# A minibinder against Brachyspira ribosomal protein uL22

The starting design was an 82-residue helical minibinder that lay with its second and third helices against large ribosomal subunit protein uL22 from Brachyspira. Everything said here about structures and binding comes from computational prediction, not measurement.

Target sequence: MDYKVKVRYLRIGRRKVARLLPFVKGEYVNHAISNLATMPQMSSVVLRKAIKSGIANAIFQSRNINPDTLWVKTAFVDKAPTLKRIRAASRGSADPILKRLSHITIILSDDKKPEKKKLKAKSAKTEEAPKAAEV

Starting design: SFVIDTIIEELERIIPQVPENFAKVLKMAIEELEEAKHDGDPDVDLEAVINMLENIVDRMSPEYKRKVKRIIRMLEEFIENN

Co-folded model of the target and the binder:
């Protein structure tokens, strides 16, 4: 089952988060958090906290999910619109918010991590011909 | 600040009154708020709390939905003003 979370950050650049995505994609969440915890940059803290928010969302949506089974299926970062919040727009948000808002989208899964070449194994198992006669 | 401590106390009062799945999320939020009190740049911790609360708030009963939405607003204002 997949658990999607979208996380807002007001003060970090999209590019800084994107550089860390390879360290978390395809990893179990506990391993990804541990790897990020060894890094000193703010973007590693942001991404670690985003993963924690995703875990909280998964726990909320599913009965007794075991975080040890969760892994990062997809993670990407997008730029947020300047007027994302009405309160920010009404306050004249030209103030020192020099970094654009970023949205981090994380999809966690408790399914088994996908394997490569699955189609080759399936083709061999089906023996080439279940549908060919019918077509 | 007093704002973070006030929010922690309010969340602690809510925890025993809500179902376990909500309580677990509120406990995680408190952990992040405690970290925020000691971080030199607490905004990231507070954004994580906001995201956790936003993911559950609309499913809470009206009384607690109102309280948690107020907490979210307080956190947003704290970030904006610091």
């Amino acid at each position: 089952m997949d658990y999607k979370v979208k996380v807002r950050y007001l003060r970090i650049g999209r590019r800084k988060v994107a550089r860390l995505l390879p360290f978390v994609k395809g990893e179990y969440v506990n391993h990804a958090i541990s790897n990020l915890a060894t890094m000193p940059q703010m973007s590693s803290v942001v991404l670690r906290k985003a993963i924690k928010s995703g875990i909280a969302n998964a726990i909320f949506q599913s009965r007794n999910i075991n975080p040890d089974t969760l892994w990062v299926k997809t993670a990407f970062v997008d730029k947020a619109p300047t007027l994302k919040r009405i309160r920010a727009a009404s306050r004249g948000s030209a103030d020192p918010i020099l970094k654009r808002l970023s949205h981090i989208t994380i999809i966690l899964s408790d399914d088994k991590k996908p394997e490569k070449k699955k189609l080759k194994a399936k083709s061999a198992k089906t023996e080439e011909a279940p549908k060919a006669a019918e077509v | 600040s007093f704002v973070i401590d006030t929010i922690i106390e309010e969340l602690e009062r809510i925890i025993p009154q809500v179902p376990e799945n909500f309580a677990k999320v509120l406990k995680m939020a408190i952990e992040e708020l405690e970290e925020a009190k000691h971080d030199g740049d607490p905004d990231v911790d507070l954004e994580a709390v906001i995201n956790m609360l936003e993911n559950i708030v609309d499913r809470m009963s009206p009384e607690y939905k109102r309280k948690v939405k107020r907490i979210i607003r307080m956190l947003e204002e704290f970030i904006e003003n610091n």

The binder's Phe22, Val25, Met28, Met52 and Ile56 covered a target helix around Ala56 and Phe60. Further along that helix, target Lys49 formed salt bridges with the binder's Glu32, Glu35 and Asp45, and Glu32 also reached target Lys52. The binder's third helix ran beside the target strand bearing Val7 and Leu10. Each design was compared with the parent sequence, meaning the best one up to that point.

## Val25Asp

Scoring Val25Asp suggested poorer binding to the target. Val25, in the binder's second helix, had rested against target Phe60, and the variant could not be placed reliably. A carboxylate is probably costly to bury beside an aromatic ring. Valine was kept.

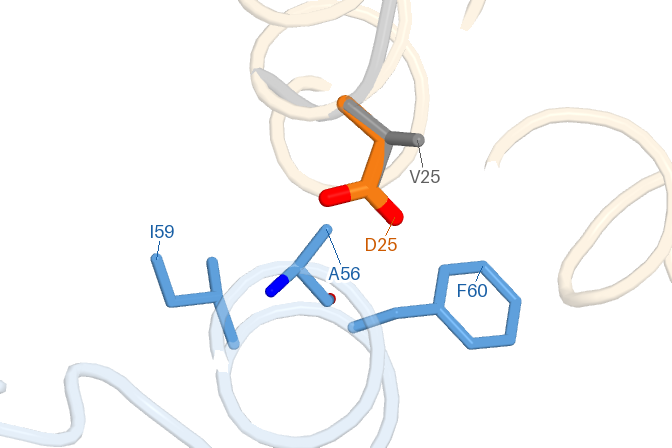
Val25Asp laid onto the parent's pose near target Ala56, Ile59 and Phe60, with the old side chain gray, the new one orange and target residues blue. Only one of the repeated predictions is pictured each time, with dashes for its possible hydrogen bonds; only those that persist from model to model count as bonds in the text.

## Ala48Thr and Asn51Arg

Predicted binding by the Ala48Thr/Asn51Arg variant surpassed that of the parent sequence. Both third-helix positions kept their target neighbors, Lys49 for Thr48 and Val7 for Arg51, although the backbone hydrogen bond from position 48 to target Ser53 disappeared. The larger side chains may have filled the interface better, but neither could be credited alone. Both were carried forward.

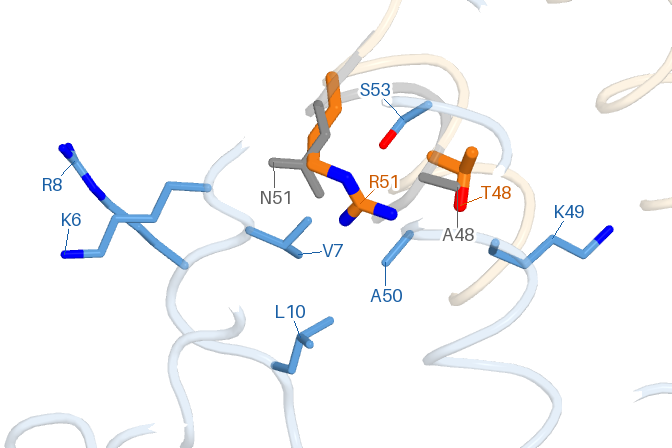
Ala48Thr and Asn51Arg near target Val7, Lys49 and Ser53.

## Glu32Asp and Asp43Val

The prediction for Glu32Asp with Asp43Val was a major setback. Glu32 had paired with target Lys49 and Lys52, and Asp43 with target Arg11. The variant had no dependable binding mode, plausibly because one acid was shortened and the other removed on a positively charged surface. Both substitutions were discarded.

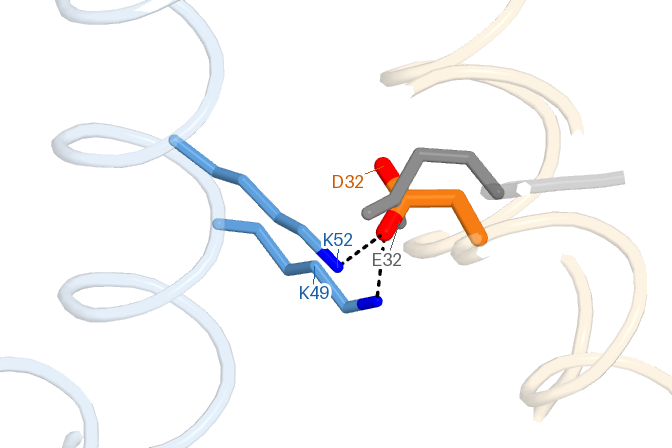
Glu32Asp beside target Lys49 and Lys52.

## Arg51Ser

Scoring Arg51Ser pointed to better binding. Serine retained arginine's contact with target Val7 and added hydrogen bonds to the target's Lys6 backbone and Ser53. The binder resettled, bringing its Met28 against target Ile59 and its Glu47 against target Leu10 and Arg85. A short hydroxyl side chain apparently suited this spot between strand and helix, and Ser51 joined the parent sequence.

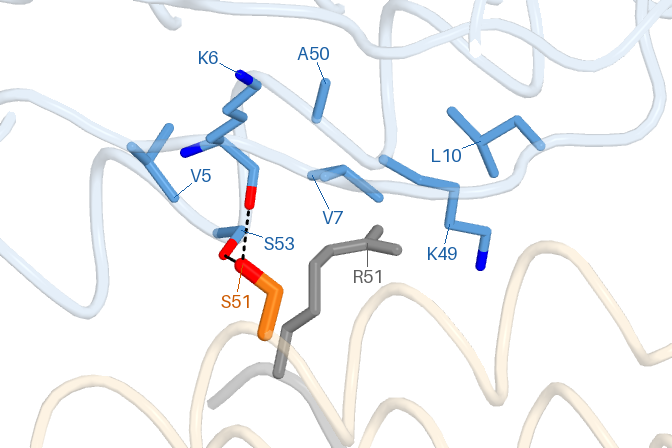
Arg51Ser among target Lys6, Val7 and Ser53.

## Glu20Asp

Computed binding by the Glu20Asp variant resembled that of the parent sequence. Glu20, in the second helix, had formed a salt bridge with target Arg63, whereas the shorter aspartate found no lasting partner. That ion pair seemed to contribute little. The parent was unchanged.

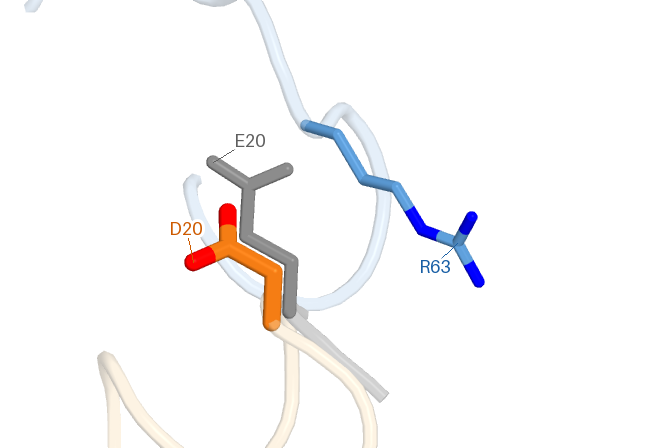
Glu20Asp near target Arg63.

## Glu47Asp

Glu47Asp was predicted to be a setback. This third-helix position still touched target Leu10 but lost its salt bridge to target Arg85, while binder Val44 gained contact with target Val45. Aspartate has less reach and less hydrocarbon to offer a leucine, and either could have mattered. Glutamate stayed.

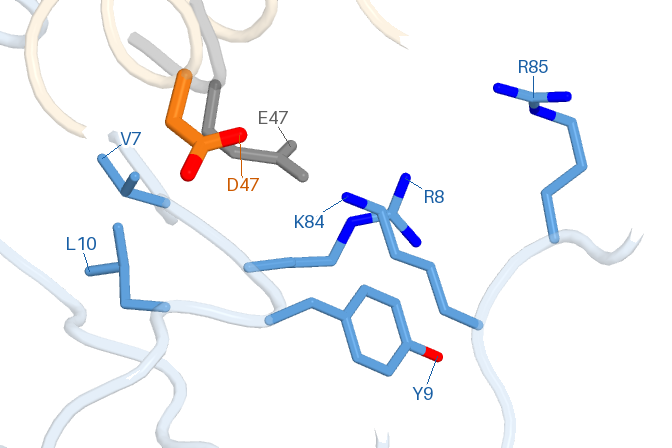
Glu47Asp near target Leu10 and Arg85.

## Lys24Arg and Glu77Ala

Scoring Lys24Arg with Glu77Ala suggested much poorer binding. Lys24, in the second helix, had touched target Ile59 and hydrogen-bonded to the Arg63 backbone. Arginine bonded instead to the target backbone at Ile59 and Ser62 and lay against Ile59 and Arg63. Position 77, in the fourth helix, had no persistent target contact either way. These contacts did not explain the drop, and neither substitution was kept.

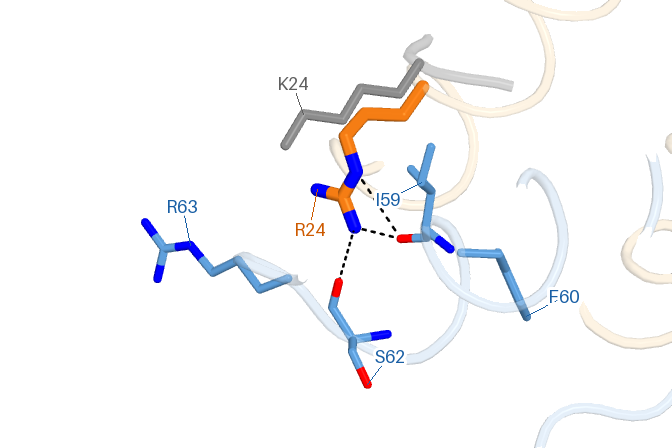
Lys24Arg beside target Ile59, Ser62 and Arg63.

## Arg73Tyr and Glu76Gln

Modelled binding by the Arg73Tyr/Glu76Gln variant trailed that of the parent sequence. Neither residue at position 73 engaged the target consistently. Neutralizing Glu76, also in the fourth helix, removed its salt bridge to target Arg85, and binder Glu47 lost its bridge to that arginine too. This may explain the decline, though an effect of Tyr73 could not be excluded. The pair was dropped.

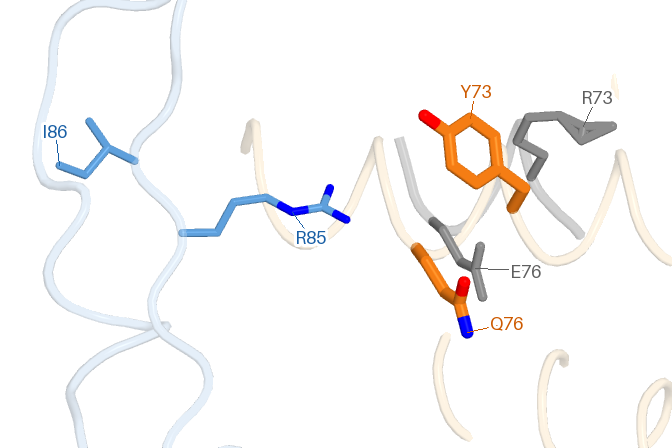
Arg73Tyr and Glu76Gln with target Arg85 and Ile86.

## Glu32Lys and Glu35Gln

The computed verdict on Glu32Lys with Glu35Gln was a severe setback. Both second-helix glutamates had paired with target Lys49 and Lys52, and the variant yielded no trustworthy complex. Reversing one charge and removing the other probably turned attraction into repulsion. The glutamates were retained.

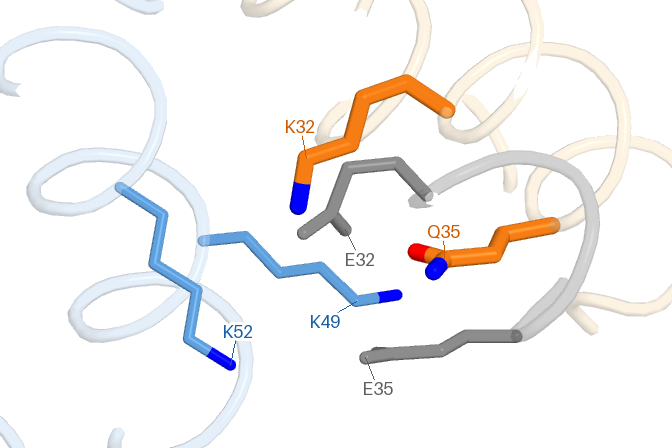
Glu32Lys and Glu35Gln facing target Lys49 and Lys52.

## Lys24Arg

Scoring Lys24Arg alone indicated poorer binding. Arginine stayed against target Ile59, but its hydrogen bond went to that residue's backbone instead of Arg63's, and binder Glu47 lost its bridge to target Arg85. The broader guanidinium group may have nudged the binder out of position. The milder decline suggested that Glu77Ala had added to the earlier loss. Lysine remained.

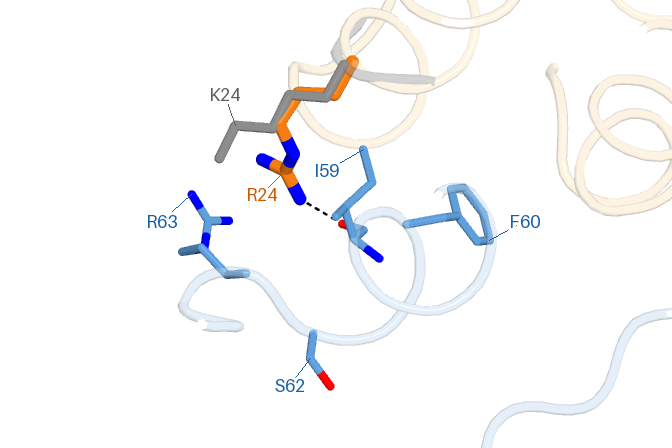
Lys24Arg near target Ile59 and Arg63.

## Glu32Asp and Asp45Asn

Predicted binding by the Glu32Asp/Asp45Asn variant fell far behind that of the parent sequence. Both original acids had bridged to target Lys49, with Glu32 also reaching Lys52, and the variant's placement was uncertain. Reduced reach and lost charge were both plausible causes. Neither substitution was adopted.

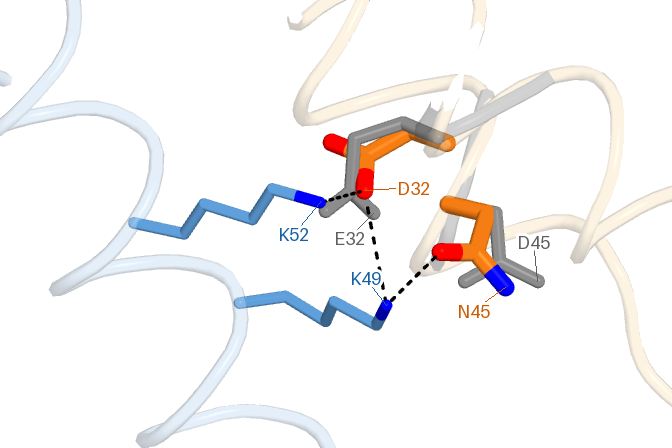
Glu32Asp and Asp45Asn near target Lys49 and Lys52.

## Glu47Tyr

Glu47Tyr came out as a predicted setback. Tyrosine touched target Tyr9 and Leu10 and hydrogen-bonded to the Tyr9 backbone, but gave up the salt bridge to target Arg85, which instead bonded to the backbone of binder Ile79 and Glu80. The added contacts did not help, perhaps because the rigid ring fitted awkwardly. The parent stood.

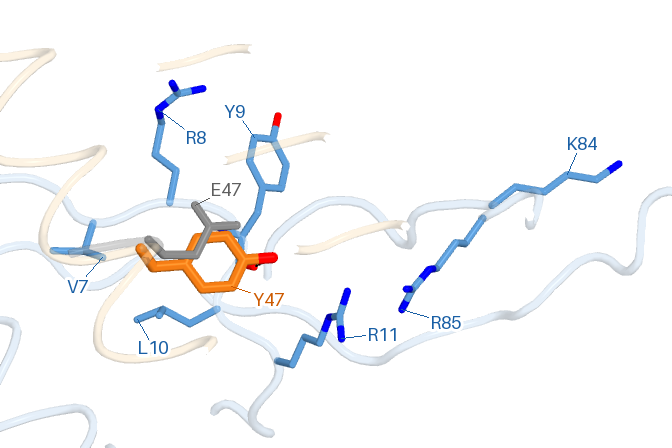
Glu47Tyr beside target Tyr9, Leu10 and Arg85.

## Val44Met

Scoring Val44Met suggested far poorer binding. Val44, early in the third helix, had nestled against target Val46 and Lys49. With methionine, no convincing arrangement emerged, possibly because the longer side chain overfilled a shallow site. Valine was kept.

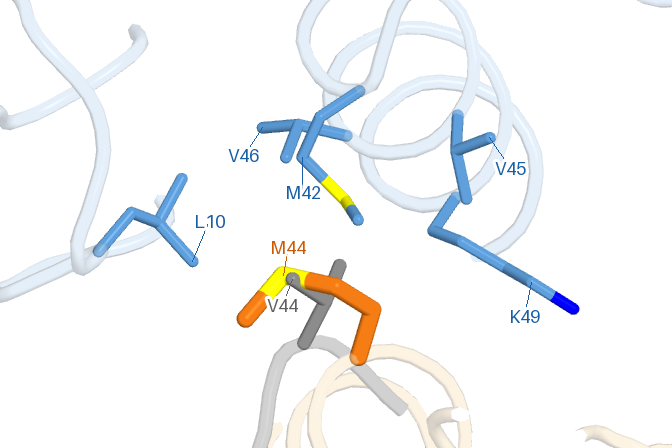
Val44Met near target Val46 and Lys49.

## Ser51Phe

Computed binding by the Ser51Phe variant trailed that of the parent sequence by a wide margin. Serine had touched target Val7 and hydrogen-bonded to the target's Lys6 backbone and Ser53, whereas the variant could not be positioned with any certainty. Flexible, polar arginine had been accommodated here, so the likely problem was a bulky ring unable to bend away or form those bonds. Serine stayed.

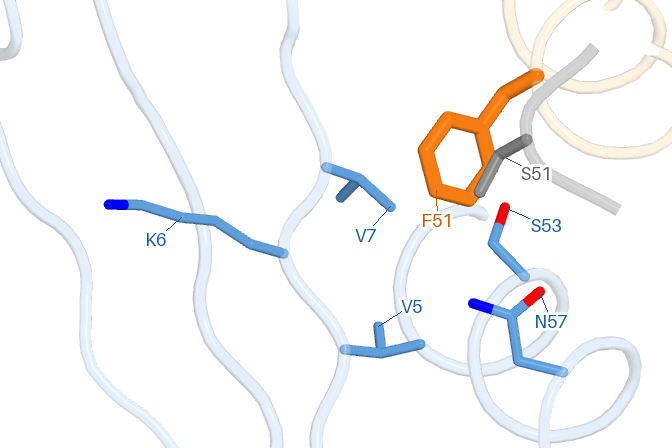
Ser51Phe among target Lys6, Val7 and Ser53.

## Asn21Arg

Asn21Arg was a neutral change in the prediction. Either residue at this second-helix position lay against target Phe60. Binder Lys24 lost its hydrogen bond to the target's Arg63 backbone and binder Val25 its contact with target Ala56, with no evident net cost. Asparagine was retained.

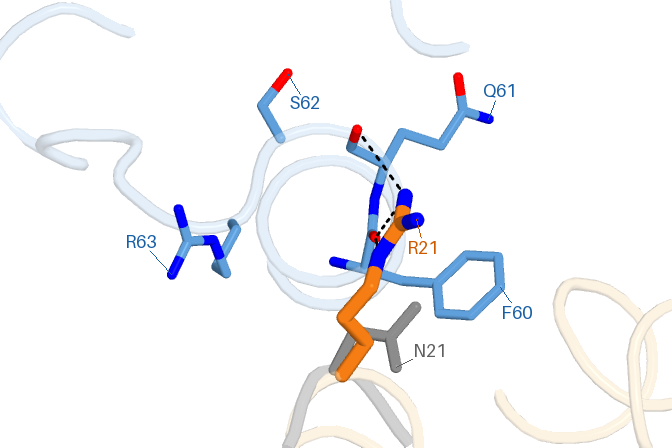
Asn21Arg beside target Phe60.

## Arg59Tyr

Scoring Arg59Tyr suggested better binding. Tyrosine took over this third-helix position's contact with target Phe60, while binder Lys24 lost its bond to the target's Arg63 backbone. An aromatic ring probably complemented the phenylalanine better, and shedding a positive charge may have helped against this basic target. Tyr59 was carried forward.

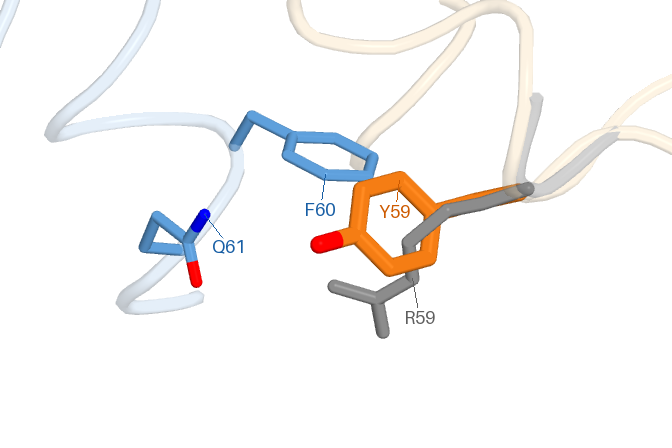
Arg59Tyr next to target Phe60 and Gln61.

## Glu47Leu and Asn55Gln

Predicted binding by the Glu47Leu/Asn55Gln variant exceeded that of the parent sequence. Leu47 stayed against target Leu10 without the Arg85 salt bridge, so that bridge was not indispensable. Gln55 kept asparagine's contact with target Asn57 and added hydrogen bonds to the side chain and backbone of target Ser53. Binder Val44 also reached target Leu10, and binder Asn21 bonded to the target's Phe60 backbone. A better nonpolar match and longer polar reach may both have helped, but their effects were not separated. Both were kept.

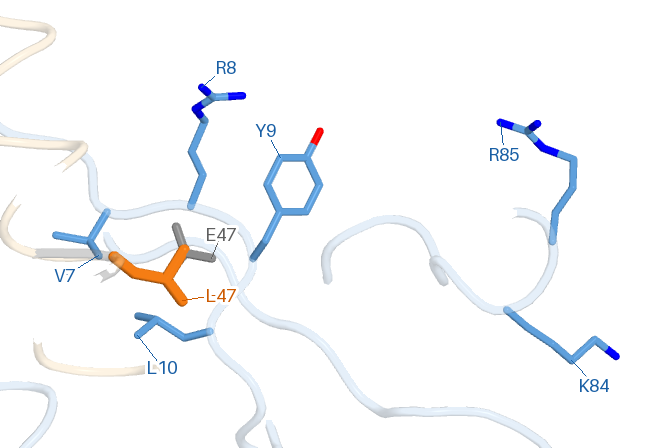
Glu47Leu near target Leu10 and Arg85.

## The final design and the target's preferences

The best design carried Glu47Leu, Ala48Thr, Asn51Ser, Asn55Gln and Arg59Tyr. It was predicted to bind far better than the start, with a confidently modelled interface.

Final design: SFVIDTIIEELERIIPQVPENFAKVLKMAIEELEEAKHDGDPDVDLLTVISMLEQIVDYMSPEYKRKVKRIIRMLEEFIENN

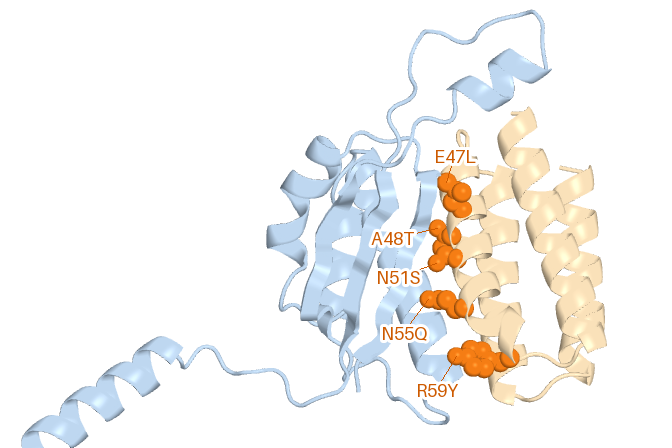
The final complex, with the target pale blue, the binder pale orange and side chains that differ from the start as orange spheres.

The predictions favored a largely nonpolar cover for target Ala56 and Phe60, supplied by binder Phe22, Val25, Met28, Met52, Ile56 and Tyr59. They also favored keeping binder Glu32, Glu35 and Asp45 around target Lys49 and Lys52, and Asp43 opposite target Arg11, although these acids were only changed in pairs.

Along the binder's third helix, the preferred residues were a compact valine at 44 and a small hydrogen-bonding serine at 51. Leucine at 47 beside target Leu10 and glutamine at 55 reaching target Ser53 were favored in combination, and threonine at 48 was likewise never judged alone.

The predictions argued against aspartate at binder position 25 or 47, methionine at 44, tyrosine at 47, phenylalanine at 51, arginine at 24, and any weakening of the acidic cluster facing the target's lysines.